User: The target is a LytTR family transcriptional regulator from Eubacteriales.

Target sequence: MEIKIEIDEVCTESEVTIRTSCMTEEIHELIQRLSSAKQNLLAGFLDDMVYLLDPKDIVRFYALEQKVFAQTLEGEFVIRLRLYELEGRLDQKLFLRISNSEIVNLKHIAKLDLSFSGTICMTLTNGENVFASRRNVAHIKRILGI

Starting minibinder: DELARRIESDLAEFRRALRDWRRTGEGRREVQEAYFAAFNIVADDDDDGPRYSRYLGEARAEFNEFLRQ

Here is the predicted structure of the unmutated complex.
Amino acid sequence: MEIKIEIDEVCTESEVTIRTSCMTEEIHELIQRLSSAKQNLLAGFLDDMVYLLDPKDIVRFYALEQKVFAQTLEGEFVIRLRLYELEGRLDQKLFLRISNSEIVNLKHIAKLDLSFSGTICMTLTNGENVFASRRNVAHIKRILGI
Amino acid sequence: DELARRIESDLAEFRRALRDWRRTGEGRREVQEAYFAAFNIVADDDDDGPRYSRYLGEARAEFNEFLRQ
């Protein structure tokens, strides 16, 4: 596969062009990877409905009773992915795994309280407090520059 | 289930400490330490968080309310 890059100052949005003689499994996987990174939407389930969720609107993900939930300011949705799968799909600069059961959105952390021994208290934009587990504290501090 | 008994014991201590704090205004650190004893079992010992997370349900809400005070 040959990769060609063209730089054009009049271009307002970047584009990707795939030239191929036929649709192969390799090309299909490439399209899926590009679409996932660009769209960044997640399927969220509530009642009998499926919603396309923008990760920017998600405050946190958490595991409860063998289900994964995405919490937004407007409601909660079931996610049919495990937390480790979400970690692999989400922008790791914006989403942090804080325990075995929770991933938080950095853009939805309203404040941090470092006065607790052995944890970090994070107050989220929905008013909830969440805590880093002991094994995650050092990593979180490094990512946040604290 | 040994971990469940430890969690329940720690939560019982948390609720006792919380009640004493509400009555006297003292013992804020004890409330926090009791909660985190149970929390860290769930947060570090429960693979992907589904097995024991239910034990923290109401206690999490109570602790969040305590922190607002």

Expert: All structures and binding outcomes here are computed predictions, not measurements.

User: Is predicted binding lower or higher after Arg29Gln in the binder?

Expert: Neither; essentially the same. Position 29, in helix 2, makes no steady target contact as arginine or glutamine, which probably explains the indifference. The starting design remains the parent sequence.

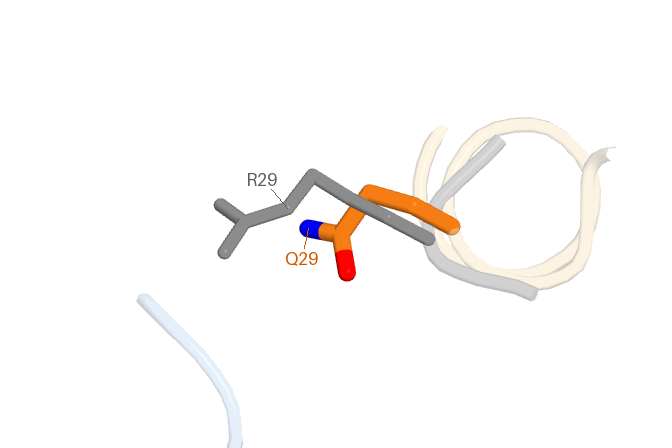
Arg29Gln, with no target residue near enough to draw; close-ups show old side chains in gray, new ones in orange and target residues in blue. Only one of the repeated predictions is pictured each time, with dashes for its possible hydrogen bonds; some don't hold up in repeat predictions, and the text doesn't count them.

User: Is binding better after Ser53Ala with Arg60Ile, or not?

Expert: No, it is predicted to be worse, and the mutant cannot be placed reliably on the target. In the parent, Ser53 in helix 3 grazes the target's Ala63, Leu64 and Glu65, while Arg60 in helix 4 lies near the target's own Arg60. Removing that like-charge pairing might seem helpful, so these contacts don't explain the loss.

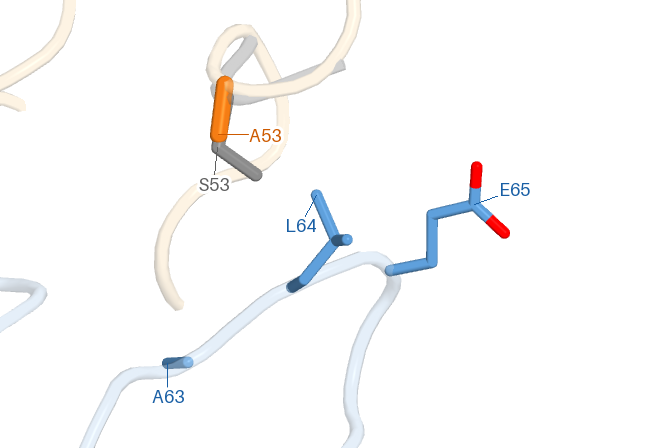
Ser53Ala, with target residues Ala63, Leu64 and Glu65.

User: Predict the outcome of Asp45Glu with Leu67Phe on complex formation.

Expert: It is predicted to be essentially unaffected. Either acid at the end of helix 2 only brushes the target's Asn100. In helix 4, Phe67 keeps leucine's contacts with the target's Phe116, Asn129 and Phe131 and also reaches Cys121. The ring appears to fit without a net benefit, and neither mutation is kept.

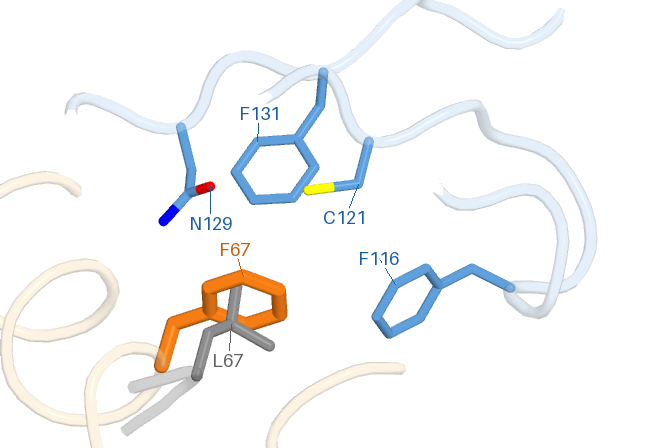
Leu67Phe, with target residues Phe116, Cys121, Asn129 and Phe131.

User: In which direction does Asn64Gln push binding?

Expert: Upward, in the prediction. Both amides, on helix 4, lie against the target's strand residue Asn129 and hydrogen-bond to its backbone and side chain. Elsewhere, the binder's Arg54 gains contact with the target's Glu65. Glutamine's extra methylene may let the same bonds form more comfortably, though the contacts don't establish that. This mutant becomes the parent sequence.

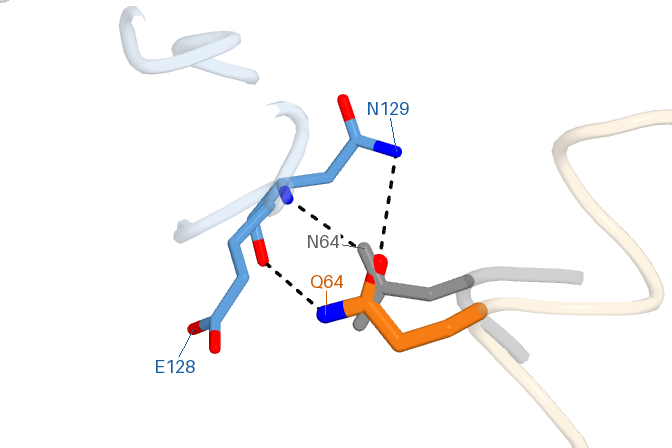
Asn64Gln, with target residues Glu128 and Asn129.

User: Is binding lower or higher after Gln32Ile and Phe39Ile?

Expert: Predicted lower, with no dependable bound arrangement. In the parent's helix 2, Gln32 rests against the target's Phe116, and Phe39 against its Phe131 and Ala132. Shorter, branched isoleucines may cover this hydrophobic surface poorly, but either mutation could be responsible.

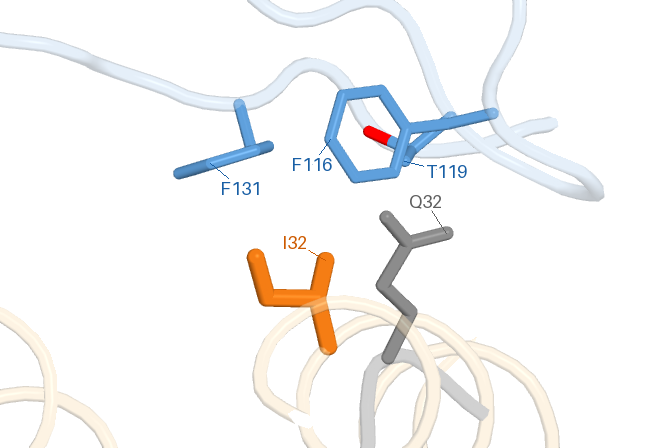
Gln32Ile, with target residues Phe116, Thr119 and Phe131.

User: Does Arg60His make binding better, or not?

Expert: Not better; it is predicted to be unchanged. In the current parent, the binder's Arg60 forms a salt bridge with the target's Glu128 but also sits near the target's Arg60. Histidine only skims Glu128, so losing an attraction and a repulsion together may roughly cancel out. The parent keeps arginine.

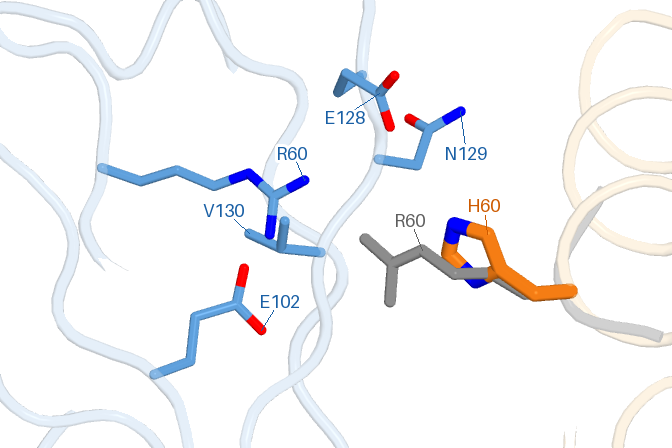
Arg60His, with target residues Arg60, Glu102, Glu128, Asn129 and Val130.

User: What do Phe36Val and Pro50Gly do to complex formation?

Expert: It is predicted to be strongly favoured. In helix 2, Val36 retains phenylalanine's contacts with the target's Phe116 and Thr119 but gives up Phe131, which the binder's Tyr35 now meets. In the following loop, Pro50 lay against the target's Gln66, whereas Gly50 lightly touches Ala63, Leu64, Glu65 and Ser101.

The binder's Asn40 gains a hydrogen bond to the backbone of target Gly118, while its Ala43 and Asp44 lose some hydrogen bonds. A smaller side chain may let the helix settle differently, and glycine may free the loop, but their contributions can't be separated. Both enter the parent sequence.

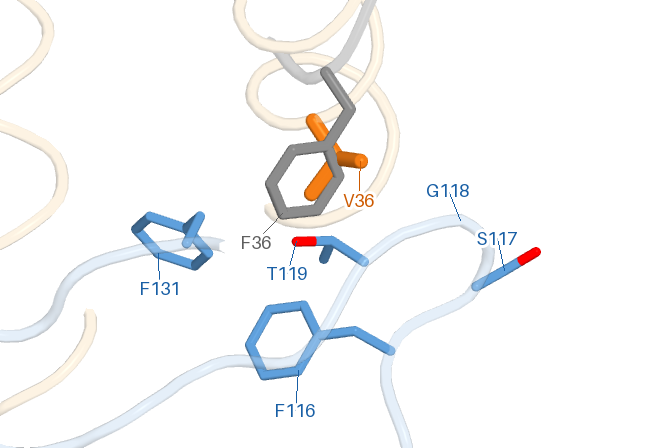
Phe36Val, with target residues Phe116, Ser117, Gly118, Thr119 and Phe131.

User: Which way do Ser53Tyr and Arg60Asp push binding?

Expert: Sharply downward, by prediction. The parent's Ser53 now hydrogen-bonds to the target's Ser101; tyrosine instead leans on that residue and bonds to Glu102. Asp60 has no steady contact, so the bridge to target Glu128 goes. The binder's Asp48 also loses its hold on target Leu83 and Tyr84. Since histidine at 60 was tolerated earlier, the lost bridge is unlikely to be the whole explanation, and the bulky tyrosine may displace the nearby loop.

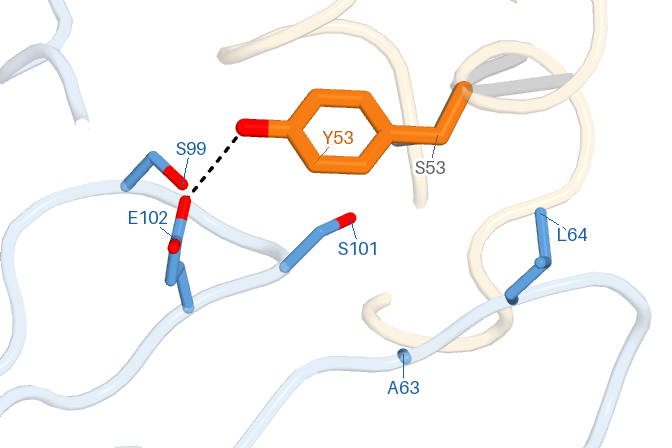
Ser53Tyr, with target residues Ala63, Leu64, Ser99, Ser101 and Glu102.

User: Is binding lower or higher after Asp48Ala?

Expert: Lower, as modelled. In the binder's loop, Asp48 forms salt bridges with the target's Arg82 and Arg97, and hydrogen-bonds to the backbone of Leu83 and Tyr84 while nestling against them. Alanine makes only glancing contacts. This site appears to suit a carboxylate, which can both pair with arginines and accept bonds from backbone NH groups. Asp48 stays.

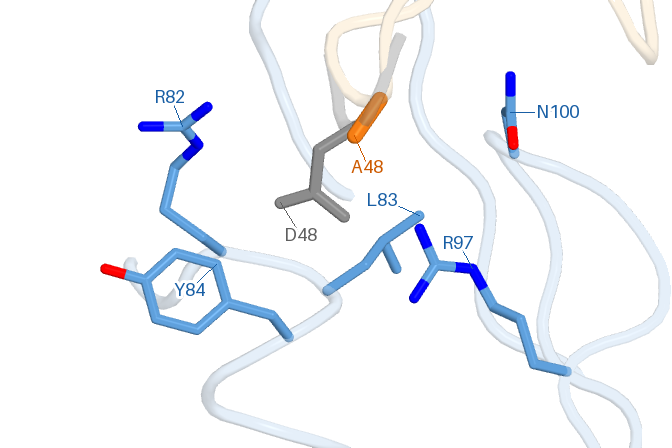
Asp48Ala, with target residues Arg82, Leu83, Tyr84, Arg97 and Asn100.

User: Is binding better with Asp48Ile and Gly49Asp, or not?

Expert: No, it is predicted to be much worse. Ile48 just brushes the target's Arg82. Asp49 keeps glycine's backbone hydrogen bond to target Gln66 and takes over the Arg82 salt bridge and the Leu83 backbone bond, but not the links to Arg97 or Tyr84. Moving the acid along the loop seems an incomplete substitute.

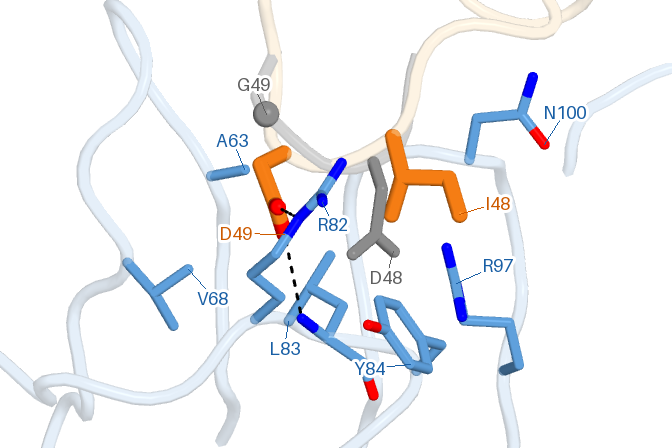
Gly49Asp and Asp48Ile, with target residues including Arg82, Leu83, Tyr84 and Arg97.

User: Predict the outcome of Asp48Pro with Arg60His on complex formation.

Expert: It is predicted to be strongly disfavoured. Pro48 grazes the target's Ala63 and Arg82 with none of aspartate's polar bonds, and His60 trades the Glu128 salt bridge for faint contact with target Glu128 and Asn129. The binder's Asp46 also loses its bonds to target Asn100 and Ser101. Arg60His alone made little difference in an earlier parent, so proline is the likelier cause.

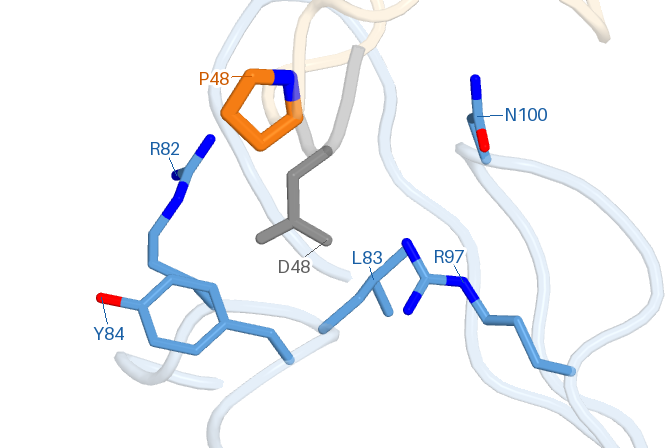
Asp48Pro, with target residues Arg82, Leu83, Tyr84, Arg97 and Asn100.

User: In which direction do Gly49Asp and Arg60Ser push binding?

Expert: The prediction points downward. Asp49 keeps the backbone bond to the target's Gln66, adds one to Glu65 and forms a salt bridge with Arg82. Ser60 makes no steady contact, losing target Glu128. The added loop contacts don't explain a decline; the cost could lie in giving up glycine's flexibility or in the serine.

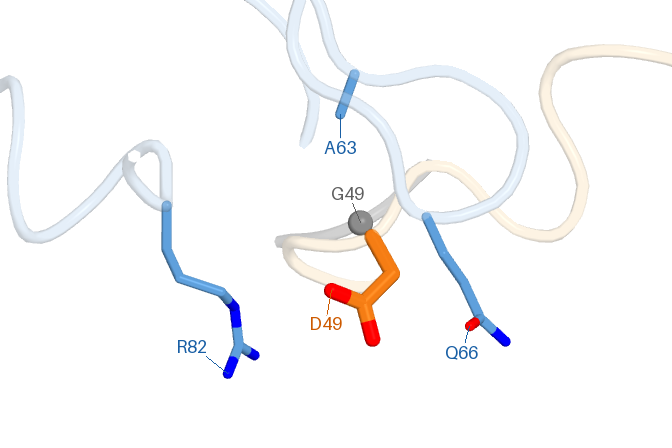
Gly49Asp, with target residues Ala63, Gln66 and Arg82.

User: Is binding lower or higher after Ser53Asp and Leu67Thr?

Expert: Much lower, as computed. Asp53 loses serine's hydrogen bond to the target's Ser101 and only skims Leu64. Thr67 hydrogen-bonds to target Asn129, where leucine made a close nonpolar contact. The binder's Tyr35, Phe39 and Asp46 also lose their respective contacts with target Phe131, Ser133 and Ser101. The disturbance seems widespread and can't be assigned to one mutation.

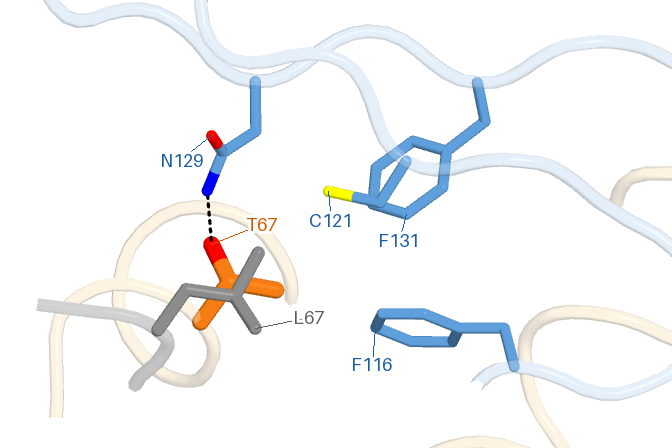
Leu67Thr, with target residues Phe116, Cys121, Asn129 and Phe131.

User: Do Asn40Asp and Gly49Gln improve binding, or not?

Expert: They don't; it is predicted to be far worse. In helix 2, Asn40 hydrogen-bonds to the backbone of the target's Gly118 and Arg134. Aspartate gains a salt bridge with Arg134 but loses those bonds, perhaps because it lacks the amide's hydrogen donor. Gln49 keeps the backbone bond to target Gln66 and lies against Gln66 and Arg82. Either mutation may contribute, and the binder's Tyr35, Phe39 and Asp46 again lose contacts.

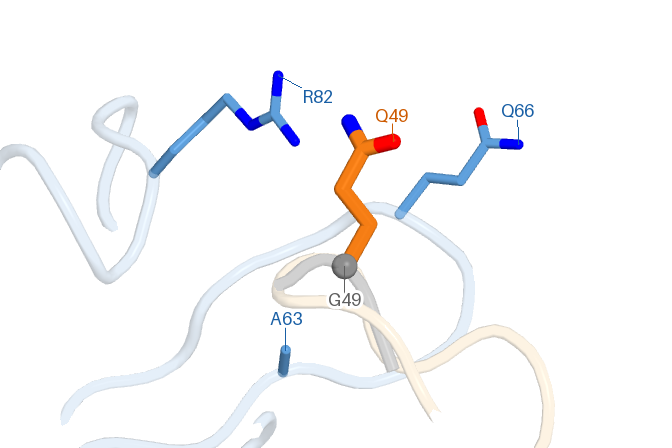
Gly49Gln, with target residues Ala63, Gln66 and Arg82.

User: How does Gln64Glu affect complex formation?

Expert: It is predicted to be disfavoured. Glutamate keeps the same kinds of contact with the target's Asn129, so those don't explain it. The new negative charge near target Glu128 may be unwelcome. Farther away, the binder's Val36, Asp46 and Asp48 lose their respective contacts with target Phe116, Ser101 and Tyr84. Glutamine stays.

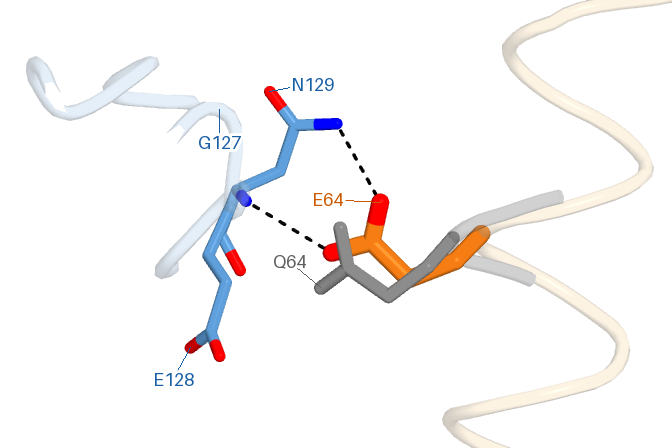
Gln64Glu, with target residues Gly127, Glu128 and Asn129.

User: Which way do Gly49Pro and Arg54Thr push binding?

Expert: Downward, according to the prediction. Proline has no backbone NH, and it loses glycine's bond to the target's Gln66, resting against Asn100 instead. The neighbouring binder Asp48 loses its bond to target Leu83. In helix 3, Thr54 touches target Glu65 as arginine did. A distorted loop is plausible, though the loss of arginine's charge could matter too.

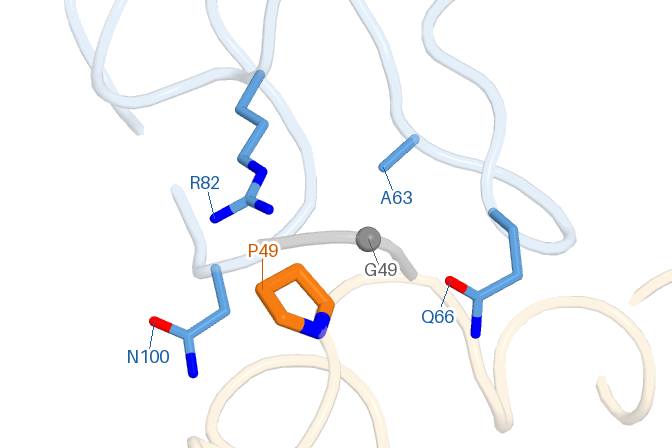
Gly49Pro, with target residues Ala63, Gln66, Arg82 and Asn100.

User: Is binding lower or higher after Ala43Val?

Expert: It is predicted to be lower. Both residues, late in helix 2, sit against the target's Ser133. Valine adds a hydrogen bond from its backbone to target Asn100, but the binder's Phe39 loses contact with Ser133. The branched side chain may crowd the helix away, and valine also suits helices less well than alanine.

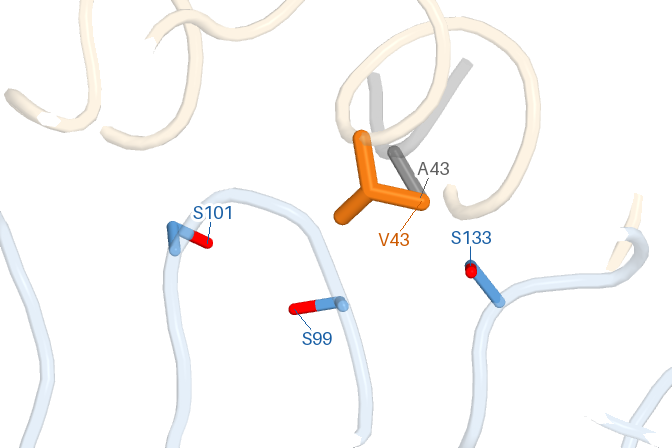
Ala43Val, with target residues Ser99, Ser101 and Ser133.

User: Is binding better after Asn40Leu, or not?

Expert: No, the prediction is worse. Leucine lies against the target's Ser133 and Arg134, but its side chain cannot make asparagine's bonds to the Gly118 and Arg134 backbone. The binder's Asp44 picks up a bond to that Arg134 backbone, while Tyr35 and Phe39 lose contacts. Together with the aspartate mutant, this suggests the site prefers a neutral amide.

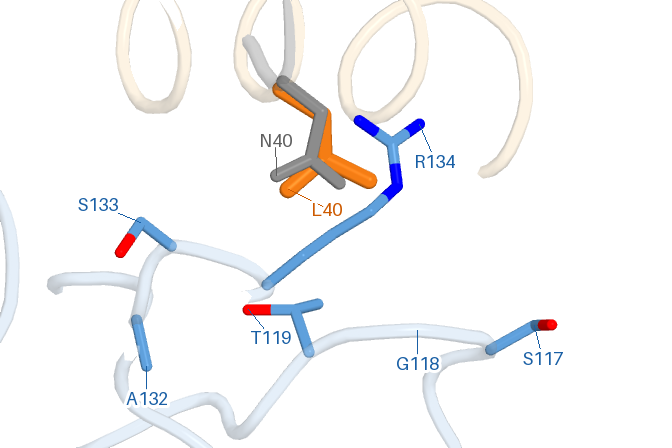
Asn40Leu, with target residues Ser117, Gly118, Thr119, Ala132, Ser133 and Arg134.

User: Which design comes out best, and what does this target want from a binder?

Expert: The best carries Phe36Val, Pro50Gly and Asn64Gln. It is predicted to bind far better than the starting design, with a confidently modelled interface.

Final sequence: DELARRIESDLAEFRRALRDWRRTGEGRREVQEAYVAAFNIVADDDDDGGRYSRYLGEARAEFQEFLRQ

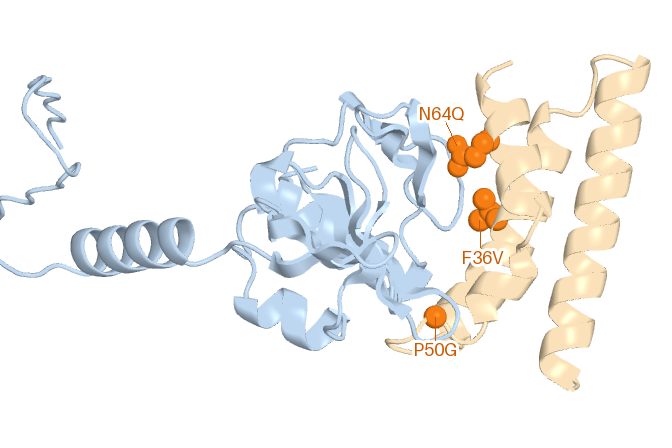
The final complex, with the target pale blue, the binder pale orange and side chains that differ from the start as orange spheres.

The predictions favour covering the target's Phe116 and Phe131 with the binder's Gln32, Tyr35, Val36, Phe39 and Phe63. Bigger is not always better here: the large gain comes with valine at 36, paired with glycine at 50. Small Ala43 suits the spot beside target Ser133.

They favour neutral amides at binder positions 40 and 64: asparagine for the target's Gly118 and Arg134 backbone, and glutamine for its Asn129. In the binder's loop, they favour aspartate at 48, engaging target Arg82, Arg97 and the Leu83 and Tyr84 backbone. Glycine at 49 and serine at 53, bonding to target Gln66 and Ser101 respectively, also look worth keeping, though they are only changed alongside other mutations.

In earlier parents, the binder tolerates glutamine at 29, histidine at 60, and glutamate at 45 with phenylalanine at 67. The predictions argue against removing the acid at 48, valine at 43, leucine at 40, and turning the amide at 64, and probably at 40, into an acid, even where the swap offers a new salt bridge.